The binder, a nanobody, covered a largely nonpolar surface of the small nuclear ribonucleoprotein Sm D3 from Giardia intestinalis. The surface took in the N-terminal tail and helix, the edge of a neighbouring beta sheet, and a stretch near the C-terminus.

Target sequence: MTITAPIQLLFEAIDMCVSVETRTGSIYEGKLVSVEPTLSVTISNCTITHPTGQKETAQTVMLRGSEVRFVSVPNALVDSPVLKQGNRKI

Starting nanobody: EVQLLESGGGEVQPGGSLRLSCAASGFTSDNIFSSWYRQAPGKQREWVSEIGPEGNIFYAESVKGRFTISRDNAKNTLYLQMSSLRAEDTAVYYCAKHVVERGGEISLHWGQGTLVTVKP

Predicted starting complex, target first:
Amino acid sequence: MTITAPIQLLFEAIDMCVSVETRTGSIYEGKLVSVEPTLSVTISNCTITHPTGQKETAQTVMLRGSEVRFVSVPNALVDSPVLKQGNRKI
Amino acid sequence: EVQLLESGGGEVQPGGSLRLSCAASGFTSDNIFSSWYRQAPGKQREWVSEIGPEGNIFYAESVKGRFTISRDNAKNTLYLQMSSLRAEDTAVYYCAKHVVERGGEISLHWGQGTLVTVKP
């Protein structure tokens, strides 16, 4: 397993509720289905809030990593030992 | 505003060496994971090496023993020393930084890449 620790943390967030802000300012909230090393994500049961305040929903949304400003994970994951593991692979 | 600028790429013979540099600016977080990735023609971008905020260093198995990641905090610069280069190391090499904020926000920033070509 040869991925960065922050991406490994995002794998721990699969099946949890996450929030994704895009470069246009839209916020996508829902269940994280998948994530790639480039920060491309797939979200299910998604509520979308646009910068105008308008809301819409989608069953499945795929966001390319180039569109993603950041992914917010449940706060409990930020203390995960995966971010501080010194030597999982030498 | 965050910026990452790679340099040091070029053409080299098999067995040769190159050092890549990545100058960073605009980062204010302490919790930054600095990485090198590469993308060969027709392949997906792959992780190569990483140095974490506490200084822990990791390598992909394919480059272990041949590549050395390092940083100079005073210059805000990340390095990749590559030696014993092989044709399969030919790729565009990308500097990347993941920022993990206390609020659970995870972001990823990329440079534009620098091309390394190992002649067959």

All structures and judgements of binding here were computed, and none was measured. Numbering is sequential along each chain, with no antibody scheme. Residues belong to the binder unless marked as the target's.

In the starting model, CDR3 ran along the sheet edge, where G104 and I106 made backbone hydrogen bonds with target V73 and V71. F33, Y37, W47, E50 and H98 gathered around the target's N-terminal segment. Each mutant was built on the best design so far and compared with it.

## Mutant 1

For binding to the target, E54->D + I106->Y + S107->I was predicted to be highly detrimental. I106 had rested against target L9, L10 and V73, S107 had lain on target F70, and E54 had grazed target K84. The mutant could not be placed reliably. Tyrosine may have been too bulky for the isoleucine's site, though its effect was not isolated.

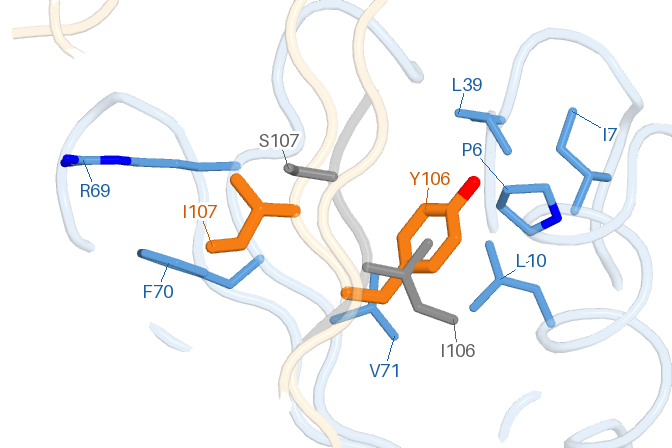
I106->Y and S107->I near target L10, F70 and V71, with old side chains gray, new ones orange and target residues blue. Here and below, any dashes link polar atoms that lie close in one sampled model; the text counts only contacts that most of the models share.

## Mutant 2

The binder with E54->L + G103->S + L108->F was a far weaker predicted hit than the starting design. L108 had sat against target T38 and L39, whereas E54 and G103 had only brushed the target. No dependable complex emerged, and the old contacts did not explain the loss.

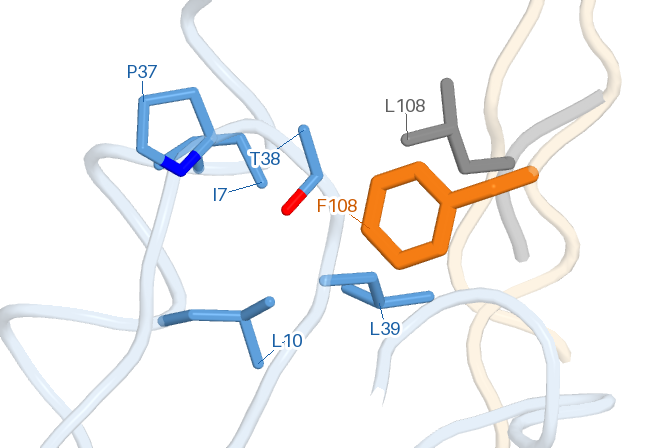
L108->F, laid onto the earlier design's pose, near target I7, T38 and L39.

## Mutant 3

Under R102->Y + I106->M, the modelled interface became much weaker, with no trustworthy pose. R102 had made only glancing contact with target N75 and V78, so suspicion fell more on position 106. Methionine is nonpolar too, but its flexible, unbranched chain may have fitted less well against target L9, L10 and V73.

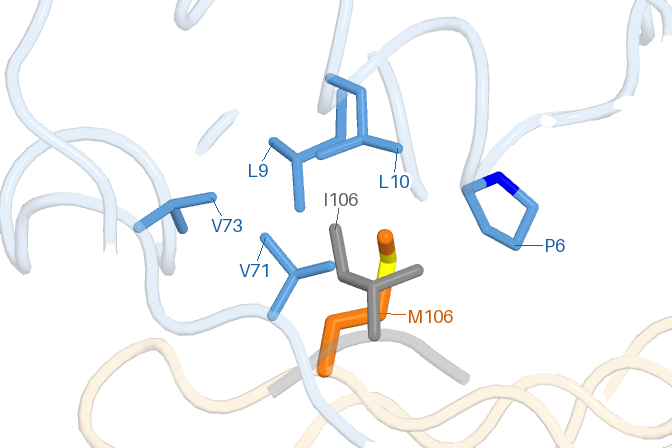
I106->M near target L9, L10 and V73.

## Mutant 4

G52->N + G103->S was beneficial for predicted binding, and both substitutions were carried forward. N52 lightly touched target L83 and K84, where glycine had made no steady contact, and S103 still only skimmed target V73 and N75. Elsewhere, W47 reached target N87, F58 reached target Q85, and R102 gained a backbone hydrogen bond to target N75. Replacing two flexible glycines may have steadied the loops, but neither substitution could be credited alone.

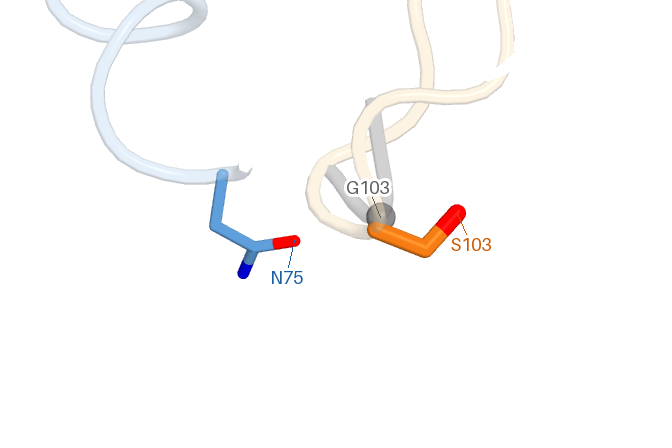
G103->S beside target N75.

## Mutant 5

With H98->L + S103->W + E105->L, the binder was a weaker predicted hit than mutant 4. H98 had touched target T4, P6 and I7, of which leucine kept only the proline. W103 stayed peripheral, and L105 remained on target F70. E54 lost its salt bridge to target K84, and F58 left target Q85. These losses apparently outweighed new contacts made by V100 and L108.

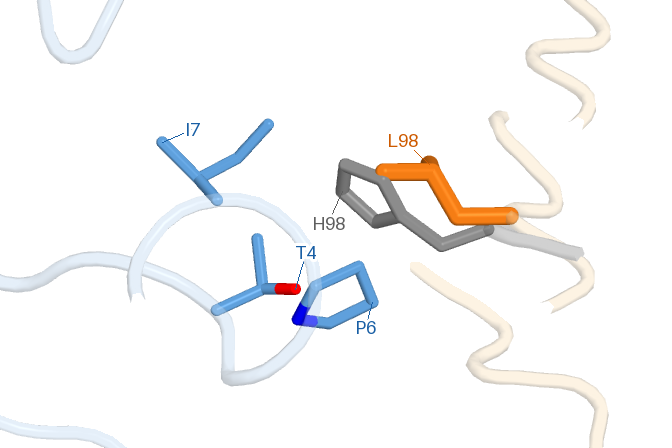
H98->L near target T4, P6 and I7.

## Mutant 6

Under S103->G + I106->T, the computed interface became far weaker, and the binder's position was uncertain. Glycine at 103 had been compatible with the starting complex, which made threonine the likelier cause. It branches like isoleucine but is shorter, and would bring a hydroxyl to the nonpolar patch of target L9, L10 and V73.

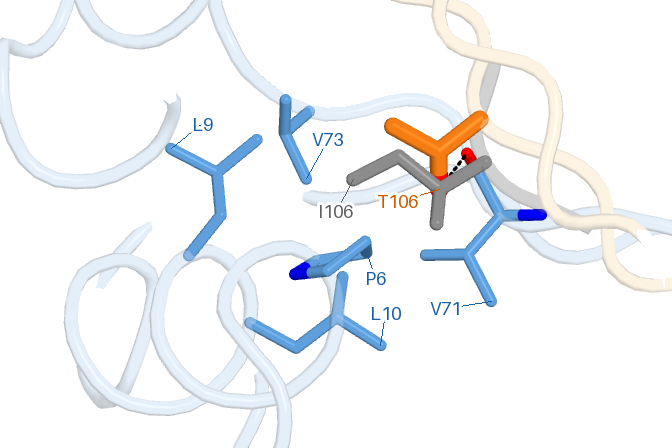
I106->T near target L9, L10 and V73.

## Mutant 7

E50->Y + E54->S + E105->V was predicted to be very detrimental to binding, and gave no reliable complex. E50 had lain against target T4, E54 had paired with target K84, and E105 had rested on target F70. A tyrosine ring may have crowded the target's N-terminal segment, and serine could not keep the salt bridge, but these effects could not be separated.

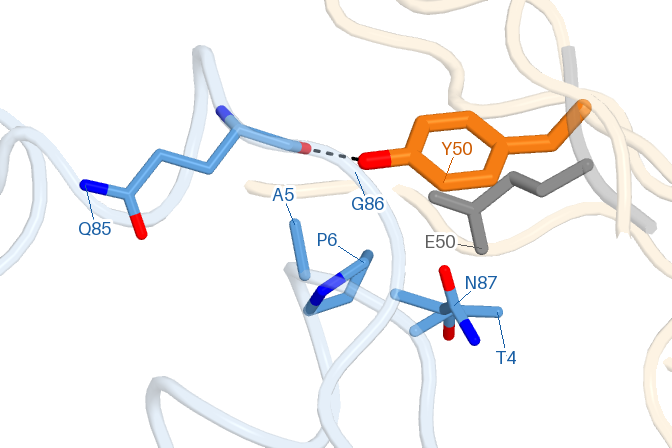
E50->Y near target T4, A5, G86 and N87.

## Mutant 8

The binder carrying R102->D + L108->I was a weaker hit than the best design so far in the prediction. D102 lacked the backbone hydrogen bond to target N75, and I108 kept target L39 but lost target T38, although V100 gained target L83. Isoleucine branches closer to the backbone than leucine, a shape that may have suited this site less well.

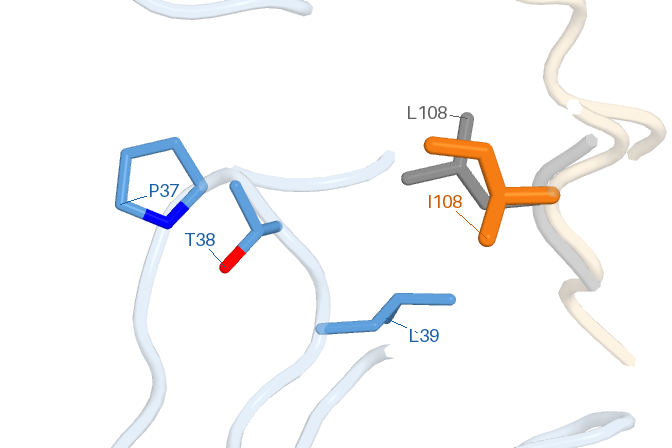
L108->I near target P37, T38 and L39.

## Mutant 9

With E54->S + E101->S, the predicted interface became much weaker and lacked a credible pose. Serine removed the charge that had paired with target K84 and most of the side chain that had lain against it. That may have mattered, as in mutant 7. E101 had only grazed target V78, but a role in shaping CDR3 could not be excluded.

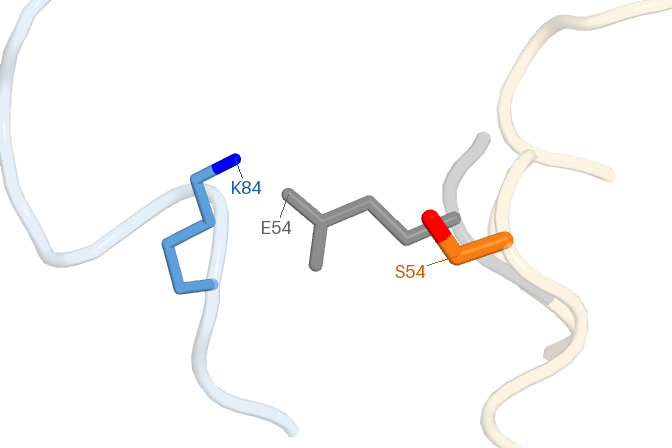
E54->S, laid onto the earlier design's pose, beside target K84.

## Mutant 10

For modelled binding, S103->H + L108->I was detrimental. H103 stayed as marginal as serine, while I108 again held target L39 without target T38, and R102 lost its hydrogen bond to target N75. New contacts from F58, V100 and W110 did not compensate. The result again suggested a poor fit for isoleucine, though it had not been tested alone.

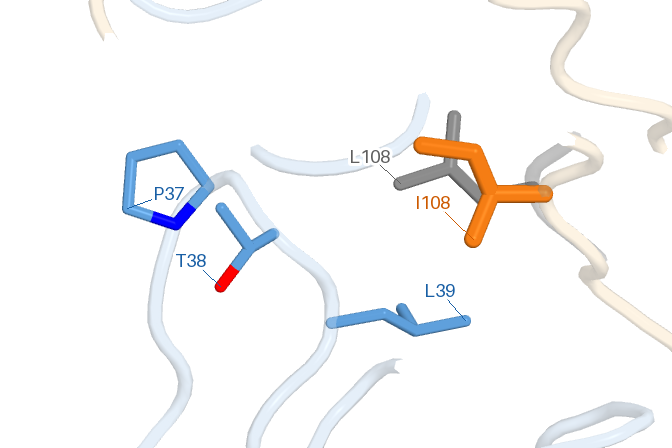
L108->I beside target P37, T38 and L39.

## Mutant 11

The binder with F58->Y + H98->L + E105->W was a much weaker predicted hit than mutant 4, and could not be positioned with confidence. F58 had covered target Q85 and G86, H98 the start of the target's first helix, and E105 target F70. Mutant 5 had retained a pose with L98, so the added hydroxyl at 58 or the bulk at 105 may have contributed.

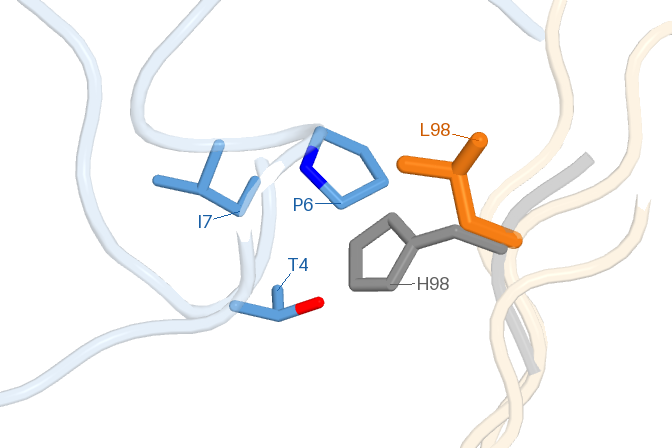
H98->L, laid onto the earlier design's pose, near target T4, P6 and I7.

## Mutant 12

Under E54->D + S103->R, the modelled interface became weaker. Aspartate, one carbon shorter than glutamate, kept the salt bridge to target K84 but no longer packed against it. R103 only skimmed target V73 and N75, and R102 lost its hydrogen bond to the latter. Reaching along the lysine may have mattered more than matching its charge.

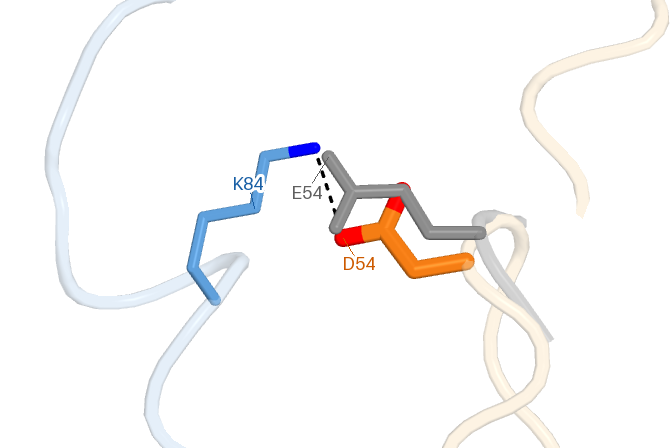
E54->D beside target K84.

## Mutant 13

E54->L + H98->W was predicted to benefit binding, and this mutant became the best design so far. L54 gave up the salt bridge but still lay against target K84, whose long hydrocarbon stem can suit a nonpolar partner. W98 left target T4, kept target P6 and I7, and extended to target L10 and L39. F58 lost target Q85. Greater nonpolar burial plausibly explained the gain, though the share of each substitution was unknown.

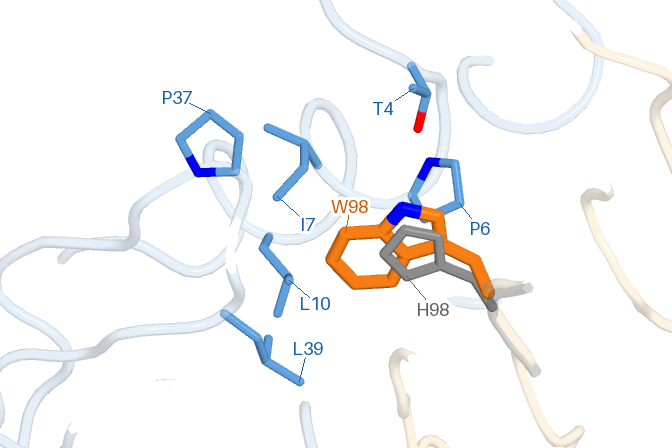
H98->W near target P6, I7, L10 and L39.

## Mutant 14

With E105->R + L108->F, the binder was a weaker computed hit than mutant 13. R105 stayed on target F70. F108 kept target L39, traded target T38 for target V68 and V71, and formed a backbone hydrogen bond with target R69. However, W98 lost target L10, V100 lost target P6, and I106 lost target L9. The large rings at 98 and 108 may have competed for space and displaced their neighbours.

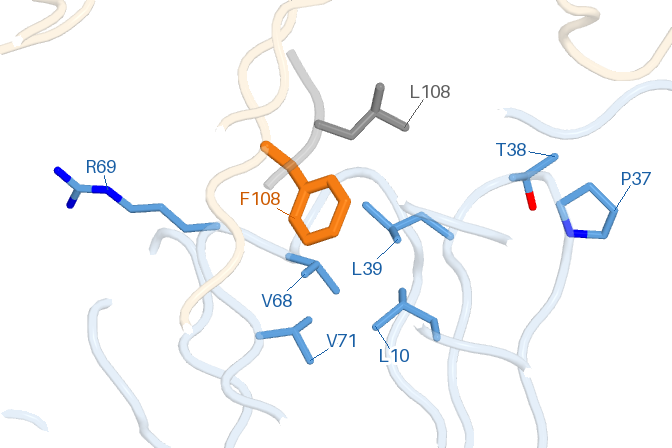
L108->F near target L39, V68, R69 and V71.

## Mutant 15

Under F33->L + I106->S, the predicted interface became far weaker, and no reliable arrangement was found. F33 had bridged target A5, P6 and L83, while I106 had bridged the target's helix and sheet edge. Both substitutions removed nonpolar bulk from central positions, so either could have been responsible.

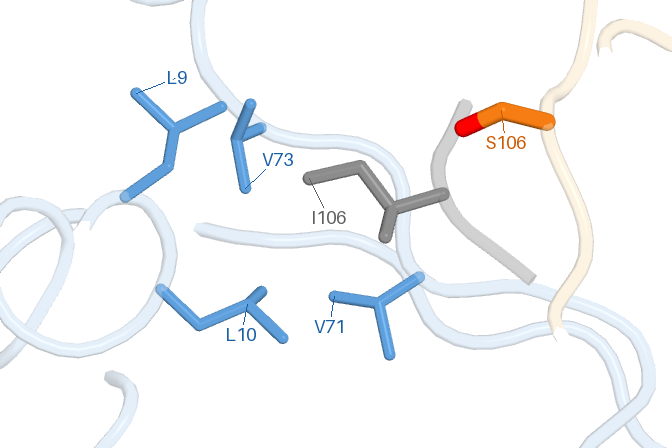
I106->S, laid onto the earlier design's pose, near target L9, L10, V71 and V73.

## Mutant 16

For predicted binding, W98->H + E105->R + L108->F was beneficial, and this mutant replaced mutant 13 as the best design so far. F108 nestled among target I7, L39, V68 and V71 and bonded to the backbone of target R69. H98 drew back to target T4 and P6, and R105 lay on target F70. Y37 gained packing and a hydrogen bond with target T4, and W47 reached target I3, although I106 lost target L9 and L10.

Only position 98 distinguished this design from mutant 14, so histidine was favored over tryptophan in this setting. The smaller ring probably left room for F108.

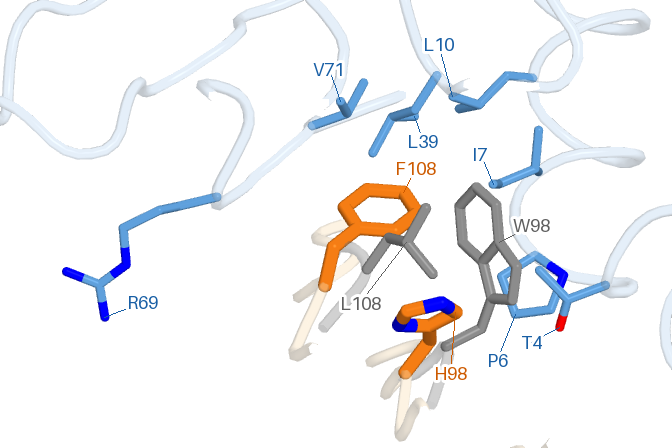
L108->F and W98->H near target T4, P6, I7, L39 and V71.

## Mutant 17

The binder with R105->W + I106->Q was a far weaker predicted hit than mutant 16, with no dependable pose. R105 had lain on target F70, while I106 had touched target V73 and paired with the backbone of target V71. A polar amide probably suited that nonpolar site poorly, although the tryptophan may also have interfered.

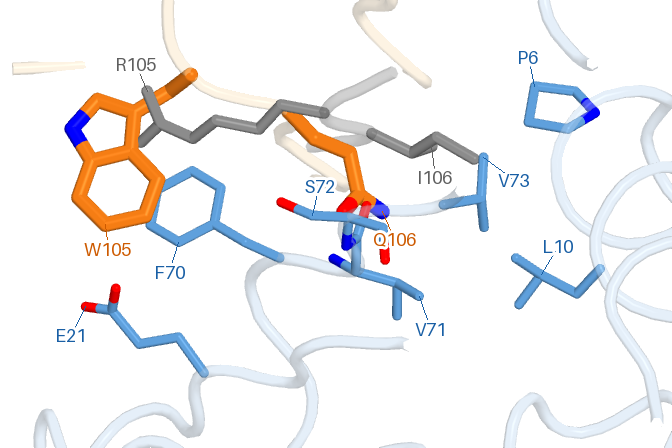
I106->Q and R105->W, laid onto the earlier design's pose, near target F70, V71 and V73.

## Mutant 18

Under S103->D + S107->N + F108->L, the computed interface became much weaker. L108 kept target L39, V68 and R69 and added a backbone hydrogen bond to target R23, but fell short of target I7 and V71. N107 only brushed target F70, where serine had packed, and D103 remained peripheral. I106 regained target L9 and L10, yet Y37, W47 and E50 each lost a contact with the target's N-terminal segment. Looser packing along the sheet edge may have shifted the whole binder.

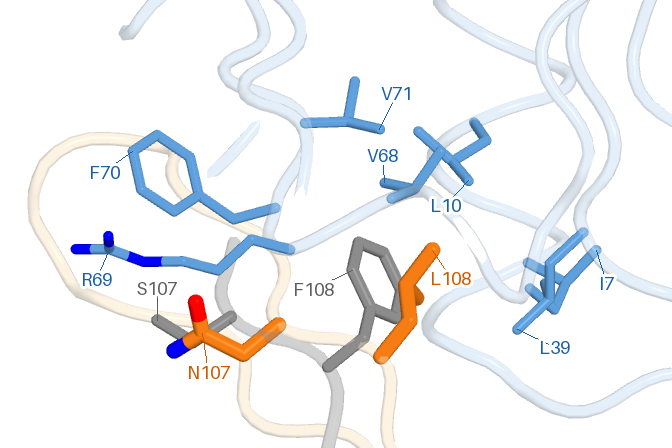
F108->L and S107->N near target I7, L39, F70 and V71.

## What the predictions favored

Mutant 16 was the best design overall, with a confidently modelled interface and far better predicted binding than the start. It differed from the start by G52->N + E54->L + G103->S + E105->R + L108->F.

Final sequence: EVQLLESGGGEVQPGGSLRLSCAASGFTSDNIFSSWYRQAPGKQREWVSEINPLGNIFYAESVKGRFTISRDNAKNTLYLQMSSLRAEDTAVYYCAKHVVERSGRISFHWGQGTLVTVKP

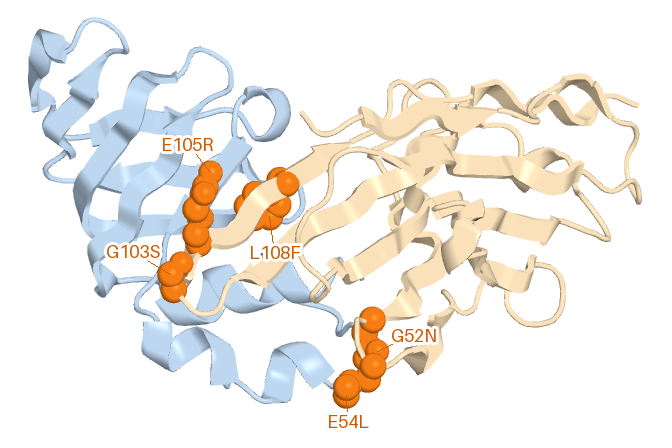
The whole final complex, with the target pale blue, the binder pale orange and side chains that differ from the start as orange spheres.

The predictions favored a CDR3 whose backbone at 104, 106 and 108 paired with target V73, V71 and R69, while R105 and a small S107 lay on target F70. They favored isoleucine at 106: every mutant that replaced it lost a reliable pose, although each also carried another substitution. Around target I7 and L39, they preferred one large aromatic side chain, best supplied by F108 beside the smaller H98.

The target's N-terminal segment was held by aromatic F33, Y37 and W47 and hydrogen-bonding E50, while F58 covered target Q85 and G86. At 54, the better designs had glutamate or leucine, both able to lie against target K84, and they carried small polar residues at 52 and 103. The choices to avoid, judged mostly from combined substitutions, were W98 together with F108, leucine at 98, isoleucine at 108, serine or aspartate at 54, bulky or charged residues at 103, and any of the tested replacements for I106.